Biochemist: The target is a bacterial PPC domain-containing protein: MKSKLIQTAPGGERTFVLVFDPGDEVLAGLEAFTTGHDVSAGTFTALGALSSVRFGFFDLERKEYESIEVMEQVEVLSLIGNVSRKEDGAVQVHPHIVVGKRDGTALGGHFMRGYVQPTLEVTLVEDPATLRRTFRPEIGIALIDLDEE

The starting binder is a nanobody: QVQLQESGGGLVQPGSSLRLSCAASGFTFSQYEMHWVRQAPGKGPEWVSSIWGSGTYKNYATSVKGRFSISRDNPSKTLYLQMNSLRPEDSAVYYCAREDFHFSHTTVSGLDYRGQGTQVTVSS

Computed backbone of the complex, before any changes:
């Protein structure tokens, strides 16, 4: 994976472009980058292709994800998400994906794992304010908390 | 309650093989990516290998590729690590971990550790 800082706004917010290489794992790369550059709040969009991908659907009754595995070449039609801080201060990357299969079938969900082939091109824009996530026991996941700053 | 229990470690000579097991309970095992992580004395955790829920995708750290093989048996809710051609640098406590779907803060780097680990010692 390669990256470039392409803009710094007057308030200090940065815009990065990340280009993933064949075999790179998308979530690991995003987590390493955002942690290593101290990105505490931001948004990203990406396009590219993957050799394999896993994503899920959160079952509200069981409070668990149901996982879907796709072991074939796919187009990344949409990879979007945000960056926030967990209660322990660690960076959390929250991506959702839609992929296109060879026959044009589209499917997706909460992004879990994906291996790049031949490229993934990400634009990441820092937000001017810090975002926090707070665990919601009644739902079973961490949600953005606008009352904490 | 989620439980993971590692076994199968021991003291062996260089070039030997061991098979580690991890017994899982308290969650839908087949829906989770599973991992092996090791920690040598005085060092941080080192990721070793991972396997997707169905067993269709496996990955390895470069230091163990070609020597270690990860597998799972979903009916028995058991994760395995076959370790061949063991070297002194493979000596560590080995832990199994399940993927954290980013809704728990009890884990490090998206992995959920629950067990005591199993000691592997490779010495001449």
């Amino acid at each position: 994976m390669k990256s470039k800082l392409i803009q710094t706004a007057p308030g200090g917010e940065r815009t990065f472009v990340l280009v993933f290489d064949p075999g790179d794992e998308v979530l690991a790369g995003l987590e390493a980058f955002t942690t290593g550059h101290d990105v505490s709040a931001g948004t990203f969009t990406a396009l590219g292709a993957l050799s394999s991908v896993r994503f899920g659907f959160f079952d509200l009754e069981r409070k668990e994800y149901e996982s879907i595995e796709v072991m074939e070449q796919v187009e990344v039609l949409s990879l979007i998400g945000n960056v926030s801080r967990k209660e322990d201060g660690a960076v959390q990357v929250h991506p959702h994906i839609v992929v296109g299969k060879r026959d044009g079938t589209a499917l997706g969900g909460h992004f879990m794992r994906g291996y790049v082939q031949p490229t993934l091109e990400v634009t990441l824009v820092e937000d001017p304010a810090t975002l926090r996530r707070t665990f919601r026991p009644e739902i079973g996941i961490a949600l953005i908390d606008l009352d904490e700053e | 309650q989620v439980q993971l229990q590692e076994s199968g470690g021991g003291l062996v000579q260089p070039g030997s093989s061991l098979r580690l097991s991890c017994a899982a309970s308290g969650f839908t095992f087949s829906q989770y990516e599973m991992h092996w992580v090791r920690q040598a004395p005085g060092k941080g955790p080192e990721w070793v290998s991972s396997i997707w829920g169905s067993g269709t995708y496996k990955n390895y750290a470069t230091s163990v590729k070609g020597r270690f093989s990860i597998s799972r048996d979903n009916p028995s809710k058991t994760l395995y690590l076959q370790m061949n051609s063991l070297r002194p640098e493979d000596s560590a406590v080995y832990y199994c971990a399940r993927e954290d779907f980013h809704f728990s803060h009890t884990t490090v780097s998206g992995l959920d550790y629950r067990g005591q680990g199993t000691q592997v010692t490779v010495s001449s």

Numbering runs sequentially along each chain. Where do they meet?

Structural biologist: The nanobody's binding loops, CDR1 to CDR3, lie against target strands bearing basic Arg54 and Arg113, acidic Glu64 and Glu69, and less polar Met71 and Tyr115. Every structure and binding effect here is computed, not measured.

Biochemist: What does the replacement Y32W do in CDR1?

Structural biologist: Computed binding is about unchanged. Tyrosine only grazes target Glu64, and tryptophan finds no lasting contact. The start remains the running best.

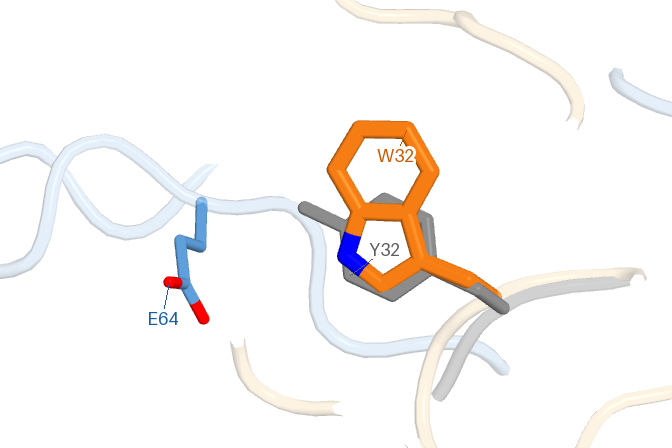
Y32W beside target Glu64, with the old side chain gray, the new orange and the target blue. These views use one predicted model apiece and draw its polar contacts as dashes; the discussion ignores those that don't recur across predictions.

Biochemist: And W52N, in CDR2?

Structural biologist: That candidate is predicted to bind far more weakly. Tryptophan lies against target Ser52, Val53, Arg54, Glu69, Met71, Arg113 and Tyr115. Asparagine yields no reliable pose, probably because it cannot cover that broad patch.

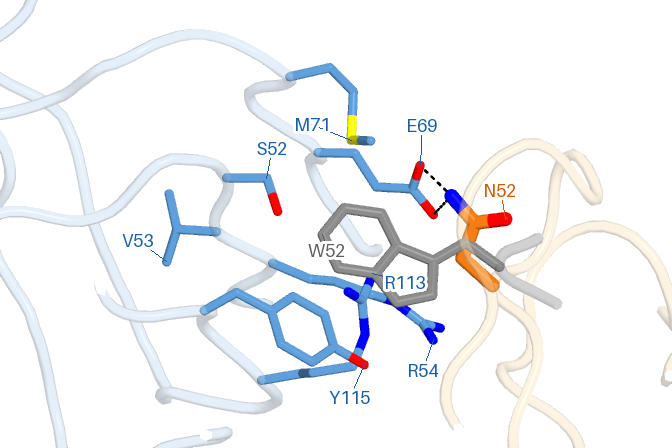
W52N with target Arg54, Met71, Arg113 and Tyr115.

Biochemist: What about H102G, in CDR3?

Structural biologist: It is computed to be favorable and becomes the running best. Histidine has no stable partner, while glycine brushes target Leu27, Glu31, Val93 and His110. The loop may settle differently, since binder Glu99 and the Phe103 backbone gain bonds to target Arg113, and binder Ser104 meets target Leu27.

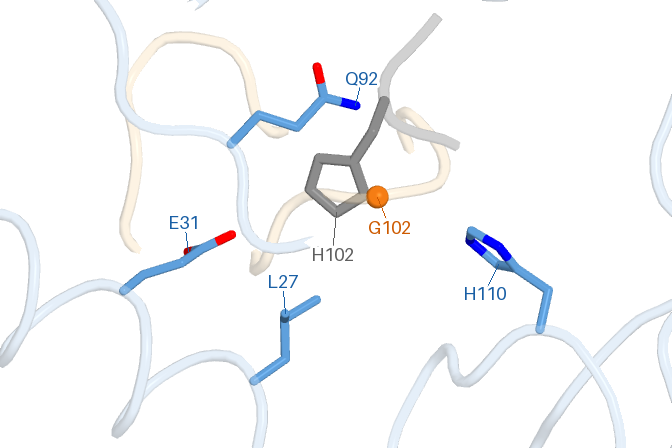
H102G with target Leu27, Glu31, Gln92 and His110.

Biochemist: How does E33T fare in CDR1?

Structural biologist: Computed binding goes down sharply. Glutamate forms salt bridges with target Arg54 and Arg113. Short, neutral threonine cannot, which may explain why no dependable pose emerges.

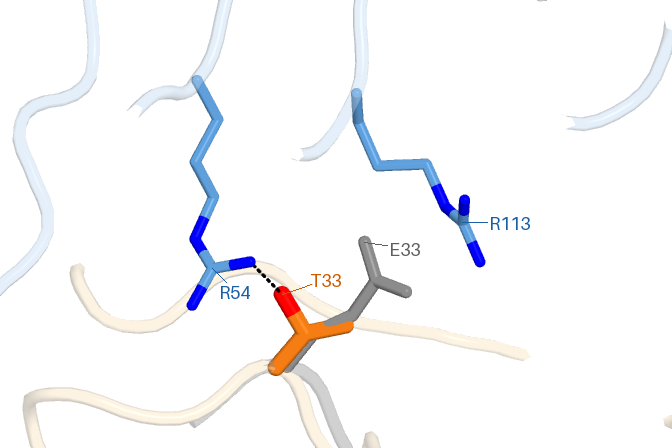
E33T with target Arg54 and Arg113.

Biochemist: And G53H with S54A, in CDR2?

Structural biologist: The pair is computed to be strongly unfavorable. Both original backbones hydrogen-bond to target Glu69, as does the serine hydroxyl. The candidate's placement is uncertain, and either added bulk or the missing hydroxyl could be responsible.

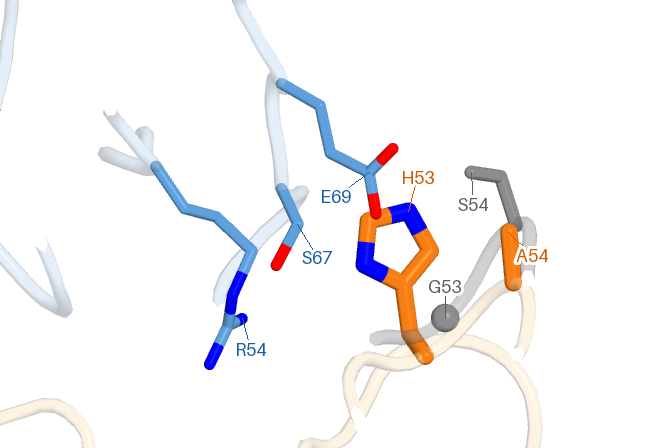
G53H and S54A with target Arg54, Ser67 and Glu69.

Biochemist: What about G53Y with G102E?

Structural biologist: This candidate is predicted to bind much more weakly. Binder Gly53 bonds to target Glu69, and binder Gly102 skims target Glu31. Crowding or charge repulsion is plausible, but there is no trustworthy new pose to check.

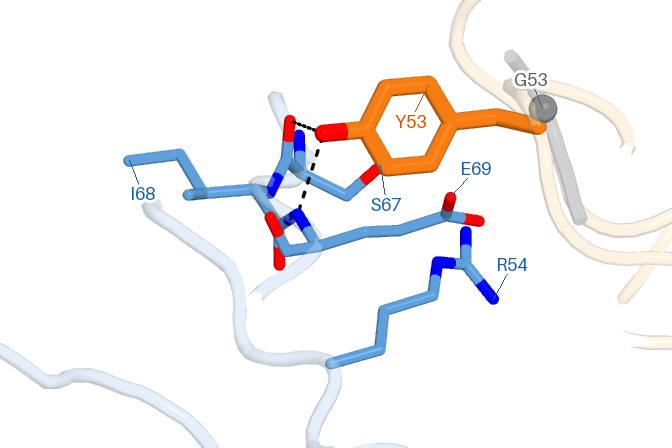
G53Y with target Arg54, Ser67, Ile68 and Glu69.

Biochemist: And W52Q together with CDR3's T106V?

Structural biologist: Computed binding goes far down, with no convincing pose. The threonine only brushes target Ala28 and Glu31, so I suspect the loss of tryptophan's broad packing, as with W52N, though the pair cannot prove it.

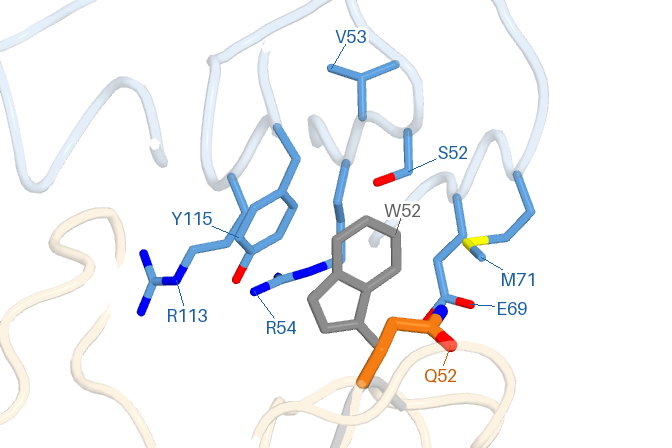
W52Q laid onto the earlier pose, with target Arg54, Met71, Arg113 and Tyr115.

Biochemist: What does T28P do in CDR1?

Structural biologist: It is computed to be about neutral. Threonine's hydrogen bonds to target Arg62 and Glu64 give way to proline resting against Glu64.

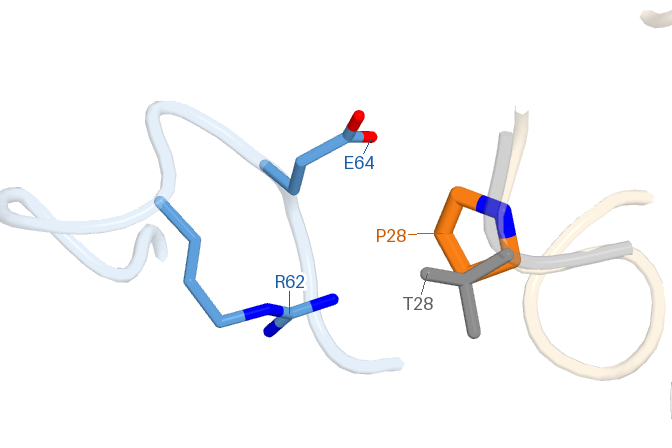
T28P with target Arg62 and Glu64.

Biochemist: And T28N?

Structural biologist: Computed binding holds roughly level. Asparagine scarcely reaches target Glu64, suggesting that threonine's hydrogen bonds add little, perhaps because water competes for them. The running best keeps Thr28.

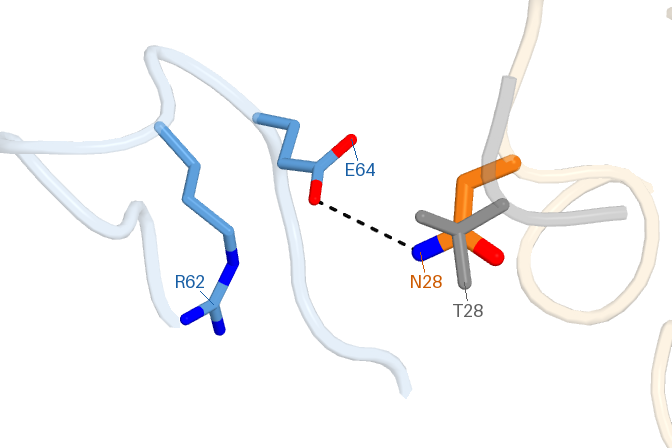
T28N with target Arg62 and Glu64.

Biochemist: What about F101P with G102H, in CDR3?

Structural biologist: This candidate is predicted to bind more tightly and becomes the running best. Phenylalanine lies against target Tyr65 and Met112, whereas proline just grazes Tyr65. The restored histidine trades glycine's light contacts for packing against target Phe135. Only F101P now differs from the start, so it accounts for the gain over that design, possibly by shaping the loop.

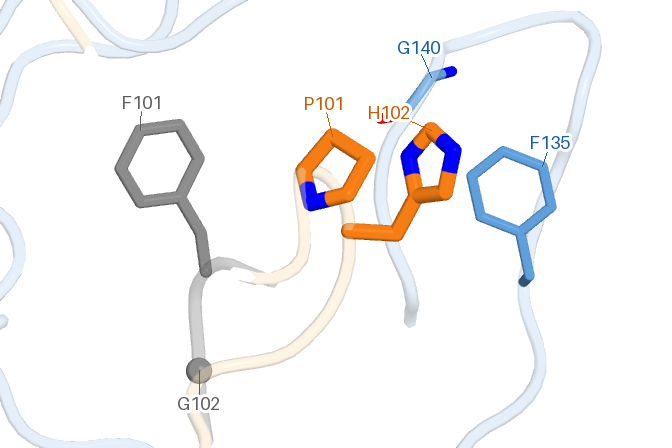
F101P and G102H with target Phe135 and Gly140, the old binder laid onto the new pose.

Biochemist: How about E33D with CDR3's S104T?

Structural biologist: Together they are computed to be highly unfavorable, and the pose is unresolved. Binder Glu33 pairs with target Arg54 and Arg113, while binder Ser104 hydrogen-bonds to target Gln92 and His110. Aspartate may fall short, or threonine's methyl may crowd the loop.

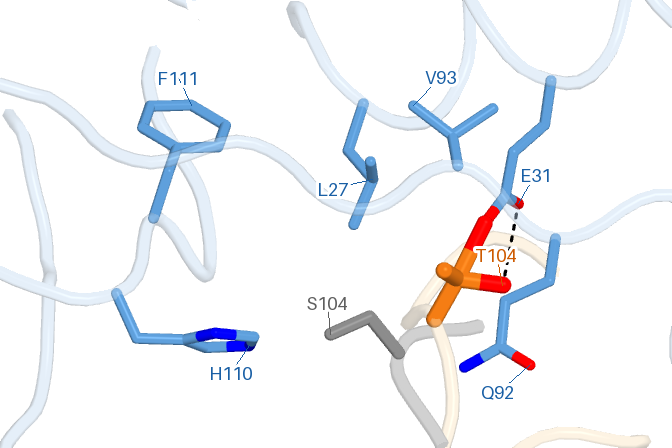
S104T with target Leu27, Glu31, Gln92 and His110.

Biochemist: And G53P?

Structural biologist: Computed binding goes up greatly, making this the running best. Glycine's backbone bond to target Glu69 gives way to proline packing against target Arg54 and Ser67, although binder Glu33 loses its packing against target Arg113. The compact ring probably fills space while stiffening CDR2.

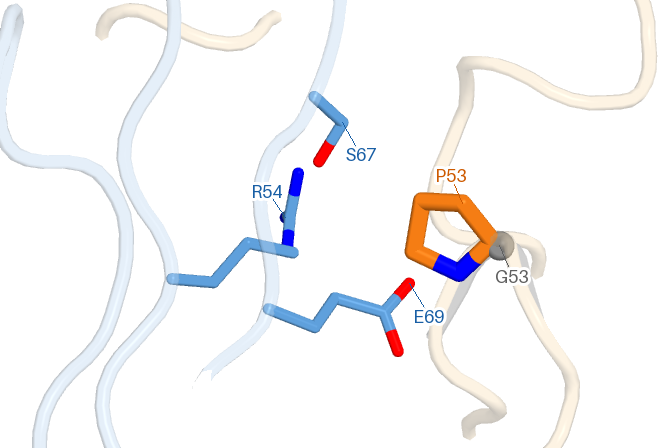
G53P with target Arg54, Ser67 and Glu69.

Biochemist: What does T56G do in CDR2?

Structural biologist: The candidate is predicted to bind about as tightly, and threonine stays. Its hydrogen bond to target Glu69 seems dispensable, since glycine merely skims target Met71.

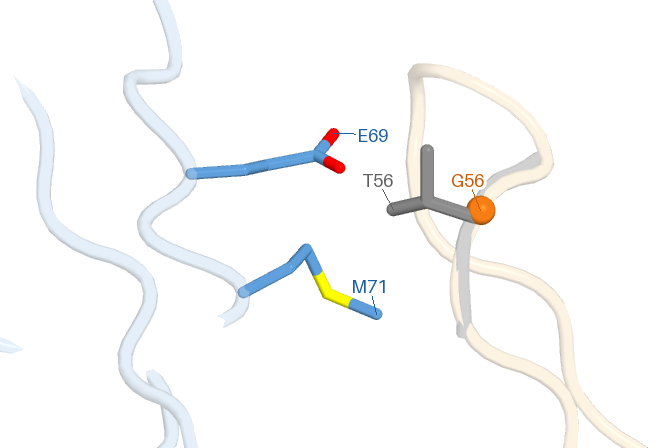
T56G with target Glu69 and Met71.

Biochemist: And E99Y, in CDR3?

Structural biologist: Computed binding goes down steeply. Tyrosine leans on target Arg113 but gives up glutamate's salt bridges to Arg54 and Arg113. The pose shifts, with binder Pro101 losing its backbone bond to target His110 and binder Phe103 leaving target Lys86 and Gln92. Packing apparently cannot substitute for charge here.

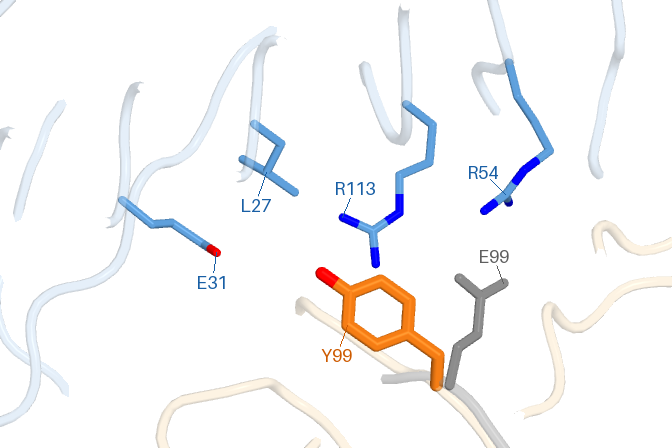
E99Y with target Leu27, Glu31, Arg54 and Arg113.

Biochemist: What about S54Y with S104D?

Structural biologist: That candidate is predicted to bind far more weakly. Tyrosine lies against target Ser67 and Glu69 but loses serine's side-chain bond to Glu69. Aspartate bonds to target His110, abandoning serine's contacts with target Leu27, Ala28 and Glu31. Despite new CDR3 packing elsewhere, binder Tyr32 and Pro101 lose hydrogen bonds. Neither replacement can be blamed alone.

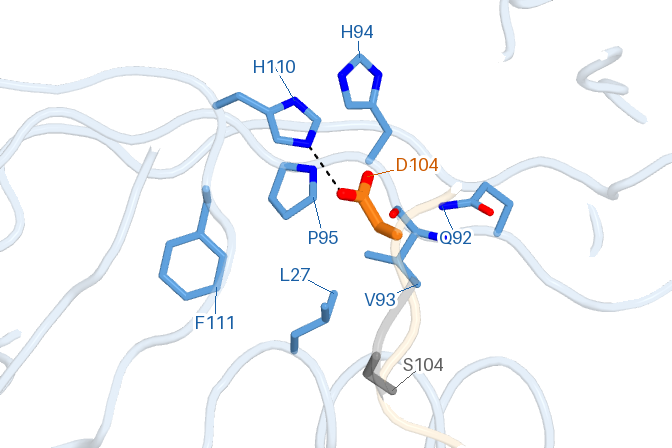
S104D with target Leu27, Gln92 and His110, the old binder laid onto the new pose.

Biochemist: How does P53D fare?

Structural biologist: It is computed to be unfavorable. Where proline packs, aspartate adds a salt bridge to target Arg54 and a hydrogen bond to target Ser67, but sits near the target's negative Glu69. Binder Ser104 also leaves target Leu27. Repulsion and lost rigidity may outweigh the new bonds.

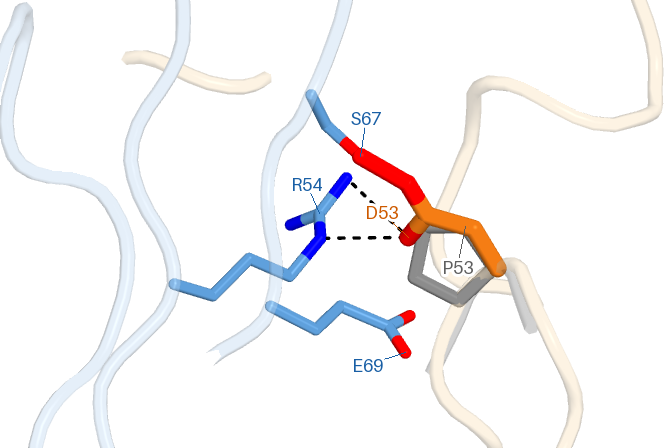
P53D with target Arg54, Ser67 and Glu69.

Biochemist: And E33W?

Structural biologist: Computed binding goes far down, leaving no credible pose. Bulky tryptophan lacks the charge that pairs with target Arg54 and Arg113. Alongside the threonine and aspartate candidates, this suggests that charge, and perhaps reach, matters.

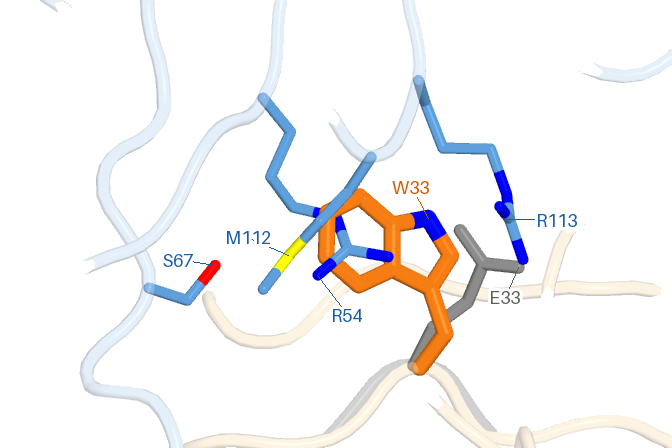
E33W laid onto the earlier pose, with target Arg54, Ser67, Met112 and Arg113.

Biochemist: What about Y32E?

Structural biologist: It is computed to be strongly unfavorable. In the running best, tyrosine now hydrogen-bonds to and rests against target Glu64. Glutamate holds no stable contact and is probably repelled, a penalty the earlier, uncharged tryptophan would escape.

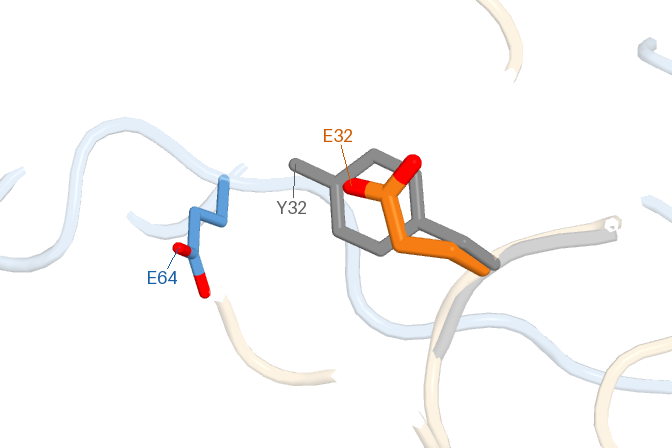
Y32E with target Glu64.

Biochemist: Which candidate comes out best overall?

Structural biologist: The one carrying G53P and F101P, predicted to bind far more tightly than the start, with a confidently modelled interface: QVQLQESGGGLVQPGSSLRLSCAASGFTFSQYEMHWVRQAPGKGPEWVSSIWPSGTYKNYATSVKGRFSISRDNPSKTLYLQMNSLRPEDSAVYYCAREDPHFSHTTVSGLDYRGQGTQVTVSS

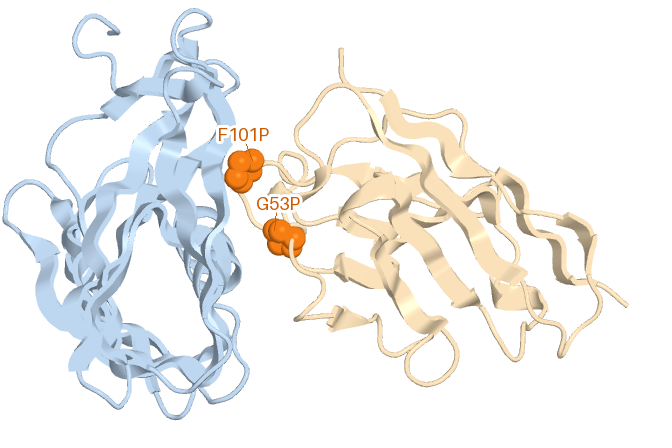
The whole complex, target pale blue and binder pale orange, with the G53P and F101P side chains as orange spheres.

Biochemist: So what does this target want from a binder?

Structural biologist: The predictions favor glutamates at binder positions 33 and 99, facing target Arg54 and Arg113, and a broad tryptophan at binder position 52 covering the neighboring patch. They favor compact, rigid prolines at binder positions 53, against target Arg54 and Ser67, and 101, against target Tyr65 and Met112.

Binder Tyr32 suits target Glu64, and small hydroxyl side chains at binder positions 54 and 104 suit target Glu69 and Glu31, though the evidence for those serines comes from paired replacements. Binder positions 28 and 56 tolerate the changes tried.

The predictions argue against shrinking the binder's Trp52, removing either glutamate's charge, or placing acids beside target Glu64 or Glu69. Large aromatic side chains at binder position 53 are also suspect.